# Fitting an antibody to the DNA-binding protein HU

How does a binder cover a patch of greasy side chains that has charged residues and exposed backbone close by? Burying nonpolar surface is favorable, but every polar group that loses its water needs a new partner. This is the problem posed by our site on the DNA-binding protein HU from Sphingomonadales.

Target sequence: MNKQELIATVADSSGLARGDAVKAVDAVFESITAALKKGDEVRLVGFGTFSVSKRKASTGRNPRTGEPMTIKASSQPKFKPGKLLKDSVN

Starting antibody Fv: VH: EVQLVQSGAEVKKPGSSVKVSCKASGGSFRSYGISWVRQAPGQGLEWMGAIYAFLKFANYAQKFQGRVTITADESTSTAYMELSSLRSEDTAVYYCARNELFGFNIDYWGQGTLVTVSS VL: NFMLTQPHSVSESPGKTVTISCTRSSGSIGSDGVQWYQQRPGSAPTTVIYENNKRSSGVPDRFSGSIDSSSNSASLTISGLKTEDEADYYCQSGEFDEEIFIFGGGTKLTVL

Co-folded model of the target and the binder:
């Protein structure tokens, strides 16, 4: 299922006109993105949690050469499925 | 206007089962969960479980796991709660309540169904 | 799972203000939303506050909800107390990971 198919499904199931369904679907993704950029989580009971995992800068070794190297700080968006979602697919 | 209308009061013997219905109207049945909450005489509210018609799946409080079955019929917008192996301590008013999908808000309550378990 | 603890009873005179507390035993109060229900004798509960501090439709603005992070508690505040406010009041939230609903033990409000 791609984005256009998702929009069509939302329009059909909600009774929204397609143009309104496009706006609603885009707003969902934009809102999740904005929350994650602020360091907030999006917590949806039974569905799951969108969050950001952070790794601090540190010192490690190059696995090829054995020489010391800096491991850069990074931020990783992630999704942890809820119990209801996990159970519904089994 | 959203309404939850429950089936009438029941008198049951120990060891039997009861099935209470909750018909929802005035809203989208698929967009919400239906929770079941009971209240023994003079006691507080106790959550038993909820069903999500969209997912065709129910979640249960551990205390009731194995004795309660919650189902839904989308064609009639009706949820059901069946409690088996009834004991006198199951005497209570049983409420259905509409809860949000993917959250913990409850916005509407049924009128309640008194179930009396006596020999 | 956590518990929500409420006082068993509170009382106050008409026209005064009463506050009913709801203390969460573990995890942060309000992060998963706190609801408040009013139950008059012989009646079904009705939702008065949802999502910590939002009033349900038709609920007077003298009812308000709040969160105190330092005591890990929610509060229902009723100002301009009326005899019709005499009821049982329940707080409710949920445990996010187990996806279960948790009710407080209830508080009997007496208007003297």

Binder residues are labelled VH or VL and are numbered sequentially along each chain, without an antibody numbering scheme. All structures and outcomes here are computed predictions, untested at the bench. Each design is made from the best design so far and compared with it.

## 1. VL S56F

Q: What happens when VL S56F replaces a small polar side chain in CDR-L2 with an aromatic ring?

A: Predicted affinity is essentially unchanged. Neither serine nor phenylalanine makes a lasting contact with HU from here, so the added nonpolar surface seems to have no partner. The starting design remains the best so far.

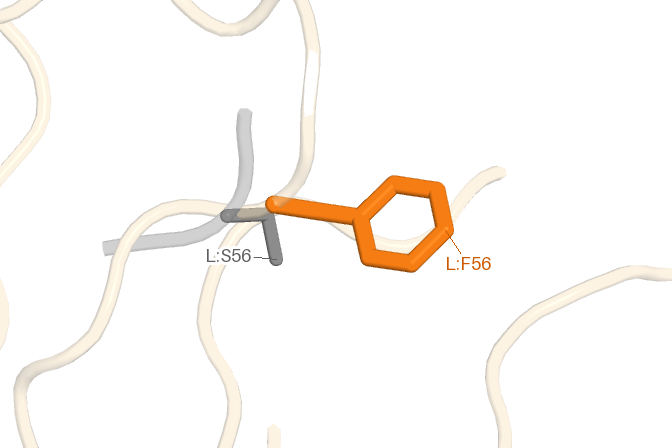
VL S56F, with the old side chain in gray and the new one in orange; target residues, blue in the close-ups, are too distant to appear here. Throughout, dashed lines are the polar contacts of just the one model drawn; the text goes by what most predictions agree on, which may be fewer bonds.

## 2. VL E98D

Q: VL E98D keeps a negative charge in CDR-L3 but shortens its reach. Does that matter?

A: There is no appreciable predicted gain or loss. VL Glu98 only grazes HU Lys83, and aspartate has no persistent contact with the target. Giving up so marginal a contact apparently costs little. The mutation is not kept.

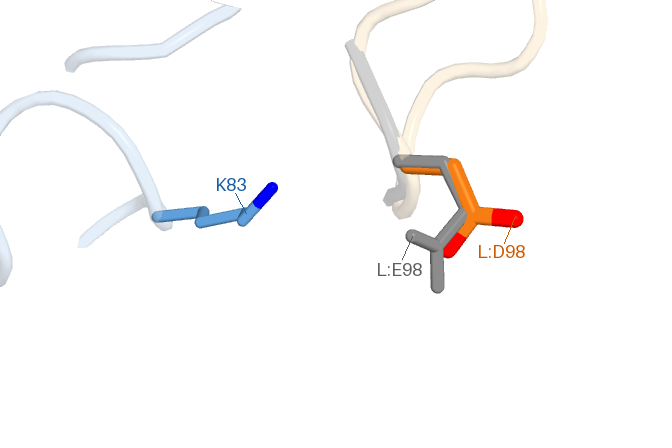
VL E98D beside HU Lys83.

## 3. VH L55F

Q: In CDR-H2, VH L55F exchanges a branched hydrophobic side chain for a larger, flat one. How does the design fare?

A: Predicted affinity increases. VH Leu55 just brushes HU Leu84 and Ser88, whereas phenylalanine settles against both and also reaches Gly46, Phe47 and Leu85. The ring appears to fill a largely nonpolar space between the target's helix and the neighboring loop and strand.

VH Phe102 gives up its packing against HU Val45 and Gly46, but the new contacts seem to outweigh this. VH L55F is carried forward in the new best design so far.

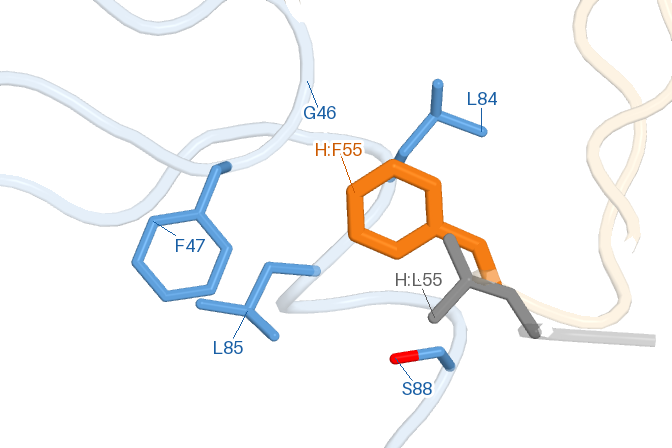
VH L55F with HU Gly46, Phe47, Leu84, Leu85 and Ser88.

## 4. VL F96I

Q: What if an aromatic ring in CDR-L3 becomes a branched hydrocarbon, as in VL F96I?

A: The result is a predicted loss. VL Phe96 lies across HU Arg43, Leu44 and Val45, while isoleucine holds on to Arg43 alone. Nearby, VL Asp97 gains a salt bridge to HU Lys80, and VL Glu99 gains a hydrogen bond to the backbone of HU Gly46. These apparently cannot replace the broad coverage of the ring, and phenylalanine stays.

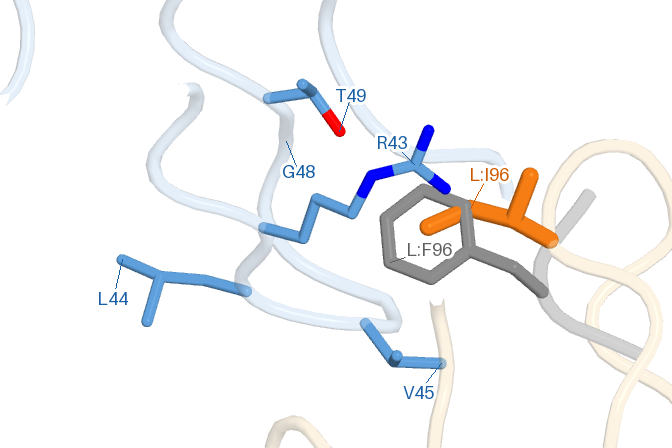
VL F96I with HU Arg43, Leu44, Val45, Gly48 and Thr49.

## 5. VL F96K

Q: How does the same position respond to VL F96K, which brings a long, flexible side chain with a positive tip?

A: Predicted affinity decreases sharply. Phenylalanine rests on HU Arg43, Leu44 and Val45, but the lysine design cannot be placed reliably on the target, so its contacts are unknown. Losing the ring while bringing a positive charge near HU Arg43 is a plausible cause. The mutation is dropped.

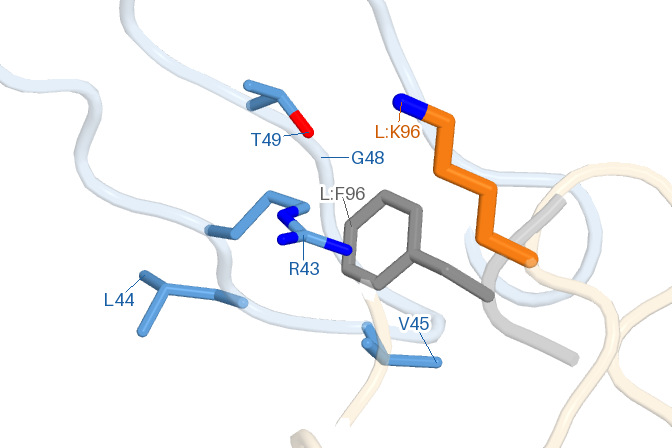
VL F96K near HU Arg43, Leu44 and Val45.

## 6. VL F96V

Q: Valine is uncharged, hydrophobic and compact. What does VL F96V do?

A: It brings a large predicted loss. The ring's packing along HU Arg43, Leu44 and Val45 shrinks to a glancing contact with Arg43. As with isoleucine, VL Asp97 pairs with HU Lys80 and VL Glu99 bonds to the backbone of HU Gly46. Valine is probably too short to span this surface, so the best design so far keeps VL Phe96.

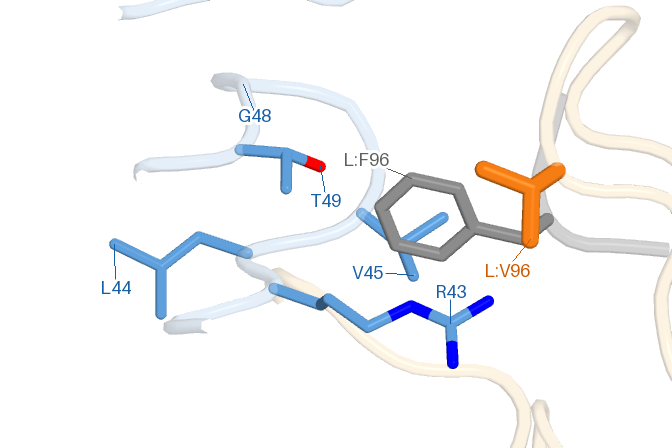
VL F96V alongside HU Arg43, Leu44 and Val45.

## 7. VH F102S

Q: VH Phe102 in CDR-H3 forms a backbone-to-backbone hydrogen bond with HU Val45. What follows when VH F102S changes its side chain?

A: Predicted affinity decreases steeply. Besides making that bond, phenylalanine presses its ring against HU Leu44 and Phe47. With serine, no dependable model of the complex emerges. Serine has the same backbone groups, so the likely problem is the missing nonpolar packing, which may also hold the backbone in position. VH Phe102 is retained.

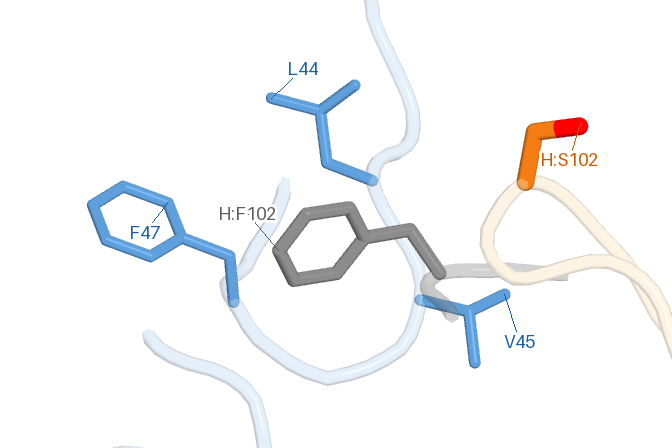
VH F102S with HU Leu44, Val45 and Phe47.

## 8. VL E99F

Q: VL Glu99 in CDR-L3 has both nonpolar and charged neighbors on the target. What is the effect of VL E99F?

A: A large predicted loss follows. Glutamate lies against HU Val45, Gly46 and Lys83 and hydrogen-bonds to the backbone of Lys83 and Leu84. Those two residues begin a helix, where free backbone NH groups typically welcome a carboxylate. A phenyl ring cannot take that role, which may explain the loss, although this design's position on HU is too uncertain to inspect. Glutamate stays.

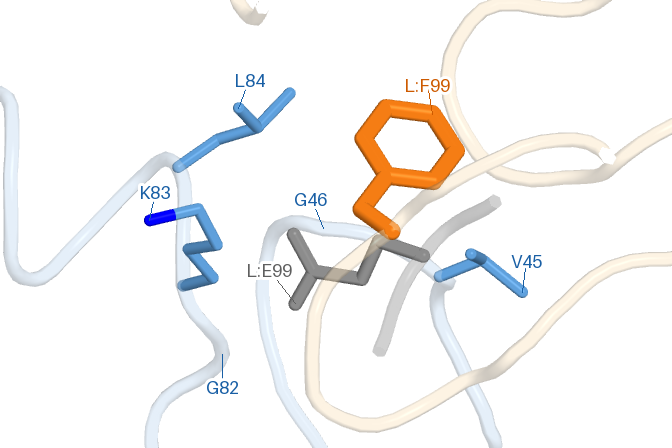
VL E99F with HU Val45, Gly46, Gly82, Lys83 and Leu84.

## 9. VL E99L

Q: Leucine is closer to glutamate in size but carries no charge. How does VL E99L compare with the best design so far?

A: Predicted affinity decreases. The hydrogen bonds to the HU helix disappear, and leucine only skims HU Val45, Gly46 and Leu84. VH Phe55 also loses its packing against HU Gly46 and Leu85.

HU Lys83 picks up a contact with VH Phe57 and a salt bridge with VL Glu98, seemingly too little to compensate. Similar size appears to be no substitute for the carboxylate, and the mutation is set aside.

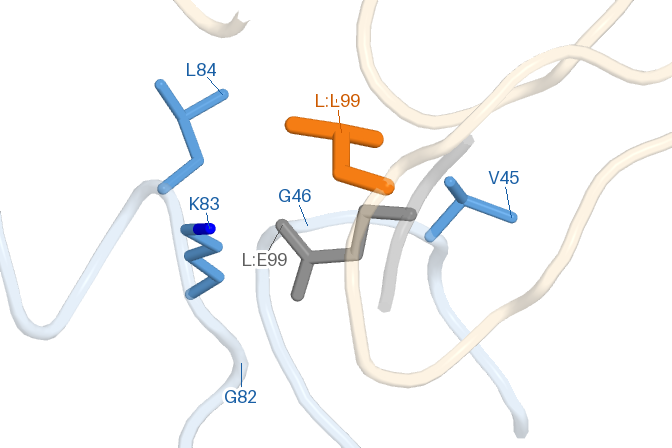
VL E99L near HU Val45, Gly46, Lys83 and Leu84.

## 10. VL E99W

Q: Tryptophan offers a broad ring system and an NH group. What comes of VL E99W?

A: The predicted loss is large. No trustworthy bound arrangement is found to compare with glutamate's hold on HU Lys83 and Leu84. The indole NH is a hydrogen-bond donor, whereas the start of a helix calls for an acceptor, and the extra bulk may add to the mismatch. VL Glu99 remains.

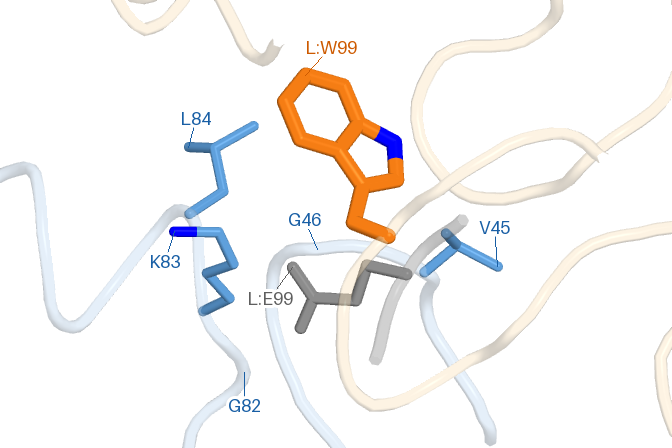
VL E99W beside HU Val45, Gly46, Lys83 and Leu84.

## 11. VH G103S

Q: VH G103S adds a small polar side chain between two phenylalanines of CDR-H3. Which way does the prediction go?

A: It shows a gain in predicted affinity. Glycine and serine alike make only faint contact with HU Val45, so the contacts do not explain the result. One possibility is that serine, which allows fewer backbone conformations, steadies the loop carrying VH Phe102 and Phe104. The best design so far now has VH L55F + G103S.

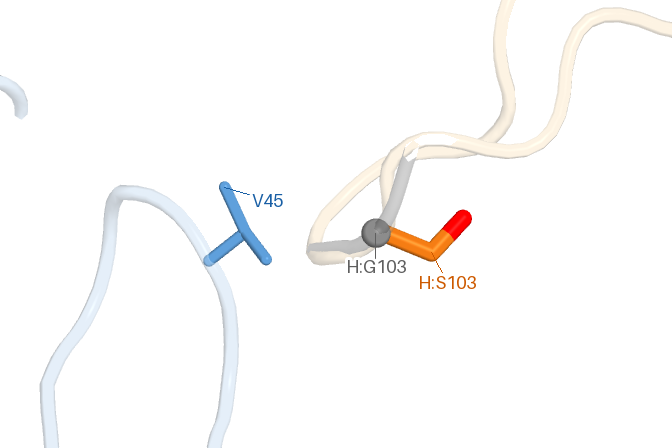
VH G103S next to HU Val45.

## 12. VL F96W

Q: On this background, VL F96W keeps the position aromatic and enlarges the ring. What is the result?

A: Predicted affinity decreases greatly. Tryptophan touches HU Arg43, Leu44 and Val45 just as phenylalanine does, so no missing contact accounts for the loss. The larger ring may fit only with strain or crowding. It is not carried forward.

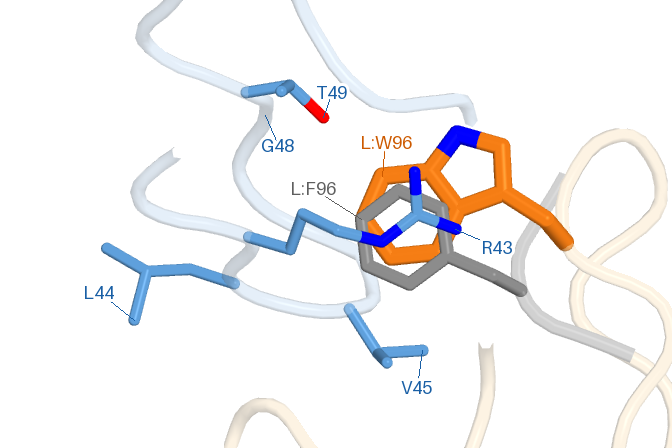
VL F96W with HU Arg43, Leu44, Val45, Gly48 and Thr49.

## 13. VL E99F

Q: How does VL E99F behave now that VH Ser103 is present?

A: It gives a predicted loss, though a less severe one than before. This time the complex can be modelled: the ring leans on HU Val45 and Leu84, but glutamate's hydrogen bonds to the backbone of Lys83 and Leu84 are gone. VH Phe55 also loses its packing with HU Gly46. Nonpolar contact again seems a poor exchange for capping the helix, and glutamate is kept.

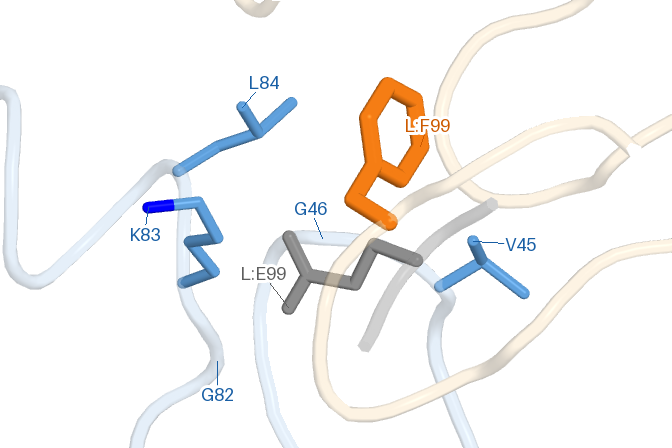
VL E99F among HU Val45, Gly46, Gly82, Lys83 and Leu84.

## 14. VL F96Y

Q: VL F96Y adds a hydroxyl to the existing ring. What does that do?

A: Predicted affinity stays about level. Tyrosine preserves the packing against HU Arg43, Leu44 and Val45 and adds hydrogen bonds to Thr49 and to the backbone of Leu44 and Gly48. VL Glu98 also gains a salt bridge with HU Lys83.

Polar groups must shed water before they bond to each other, and here the new bonds may only repay that cost. The best design so far is unchanged.

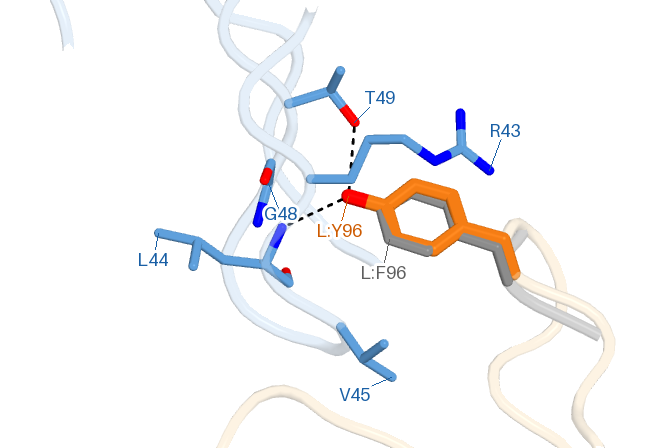
VL F96Y with HU Arg43, Leu44, Val45, Gly48 and Thr49.

## 15. VL F96V

Q: What does VL F96V do when it is added to VH L55F + G103S?

A: Predicted affinity decreases, though less steeply than on the earlier background. Valine hardly reaches HU Arg43 and gives up Leu44 and Val45. The bonds from VL Asp97 to HU Lys80 and from VL Glu99 to the backbone of HU Gly46 reappear, while VH Phe57 shifts from HU Leu84 to Ser88. The missing ring remains the likeliest cause, and VL Phe96 stays.

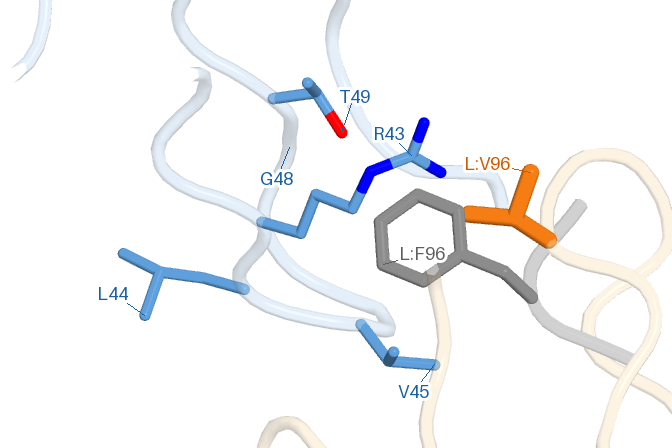
VL F96V near HU Arg43, Leu44 and Val45.

## 16. VH F57R

Q: In CDR-H2, VH F57R replaces an aromatic ring with a long, positively charged side chain. How does this design fare?

A: The outcome is a predicted gain. VH Phe57 sits against HU Leu84 and Asp87. Arginine instead lies along Asp87 and Ser88 and hydrogen-bonds to the backbone of Asp87 and Asn90, while VL Glu99 gains packing against HU Leu84.

This is the far end of the target's helix, where backbone carbonyls tend to lack partners. Arginine's donor groups probably suit them, and the negative charge of HU Asp87 may help. The mutation is kept.

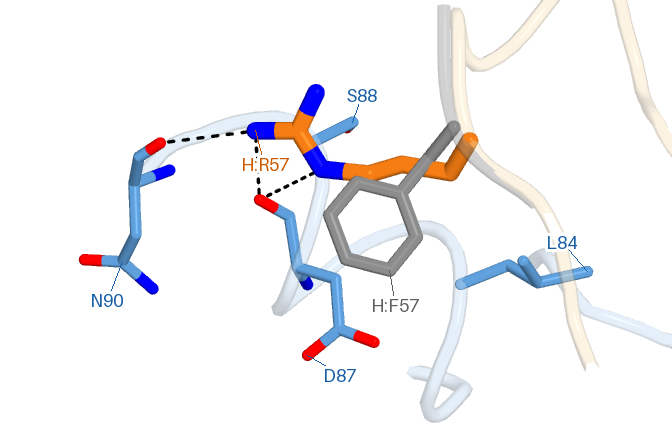
VH F57R with HU Leu84, Asp87, Ser88 and Asn90.

## The best design overall

The best design carries VH L55F + G103S + F57R, with VL unchanged. It shows a large predicted gain over the start, and its interface is modelled with confidence.

Final sequence: VH: EVQLVQSGAEVKKPGSSVKVSCKASGGSFRSYGISWVRQAPGQGLEWMGAIYAFFKRANYAQKFQGRVTITADESTSTAYMELSSLRSEDTAVYYCARNELFSFNIDYWGQGTLVTVSS VL: NFMLTQPHSVSESPGKTVTISCTRSSGSIGSDGVQWYQQRPGSAPTTVIYENNKRSSGVPDRFSGSIDSSSNSASLTISGLKTEDEADYYCQSGEFDEEIFIFGGGTKLTVL

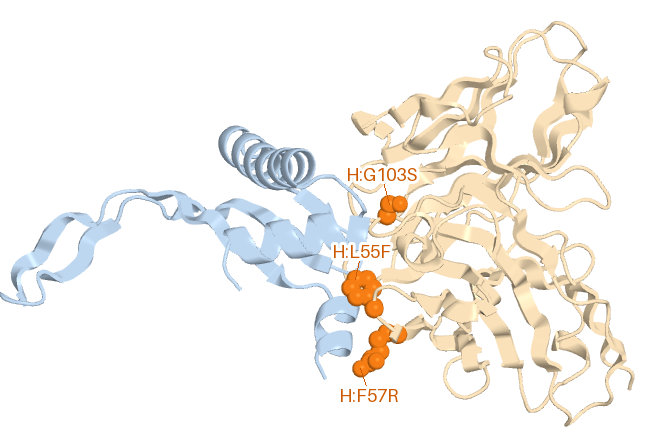
The whole final complex, with HU in pale blue, the binder in pale orange and the side chains changed by VH L55F + G103S + F57R as orange spheres.

## What HU wants from a binder

The predictions favor aromatic rings over the nonpolar center of the site. VH Phe55 bridges from HU Gly46 and Phe47 to the helix and does better than leucine. VH Phe102 covers HU Leu44 and Phe47 while bonding to the backbone of Val45. At VL position 96, phenylalanine or tyrosine spans HU Arg43, Leu44 and Val45.

At the ends of the target's helix, they favor charged side chains that bond to backbone: VL Glu99 at HU Lys83 and Leu84, and VH Arg57 at HU Asp87 and Asn90. They also prefer serine to glycine at VH position 103, possibly for loop stability.

Other modelled contacts join VH Tyr52 to HU Leu84, VH Phe104 to HU Val45 and VL Asp32 to HU Arg43, but no mutation tests their worth. VL Glu98 pairs with HU Lys83 in the final complex, although shortening it in the starting design changes little.

The predictions argue against a small polar residue at VH position 102, against hydrophobic replacements for VL Glu99, and against aliphatic, positive or oversized side chains at VL position 96. Overall, they favor well-fitted rings on the greasy patch, an acceptor where the helix begins and a donor where it ends.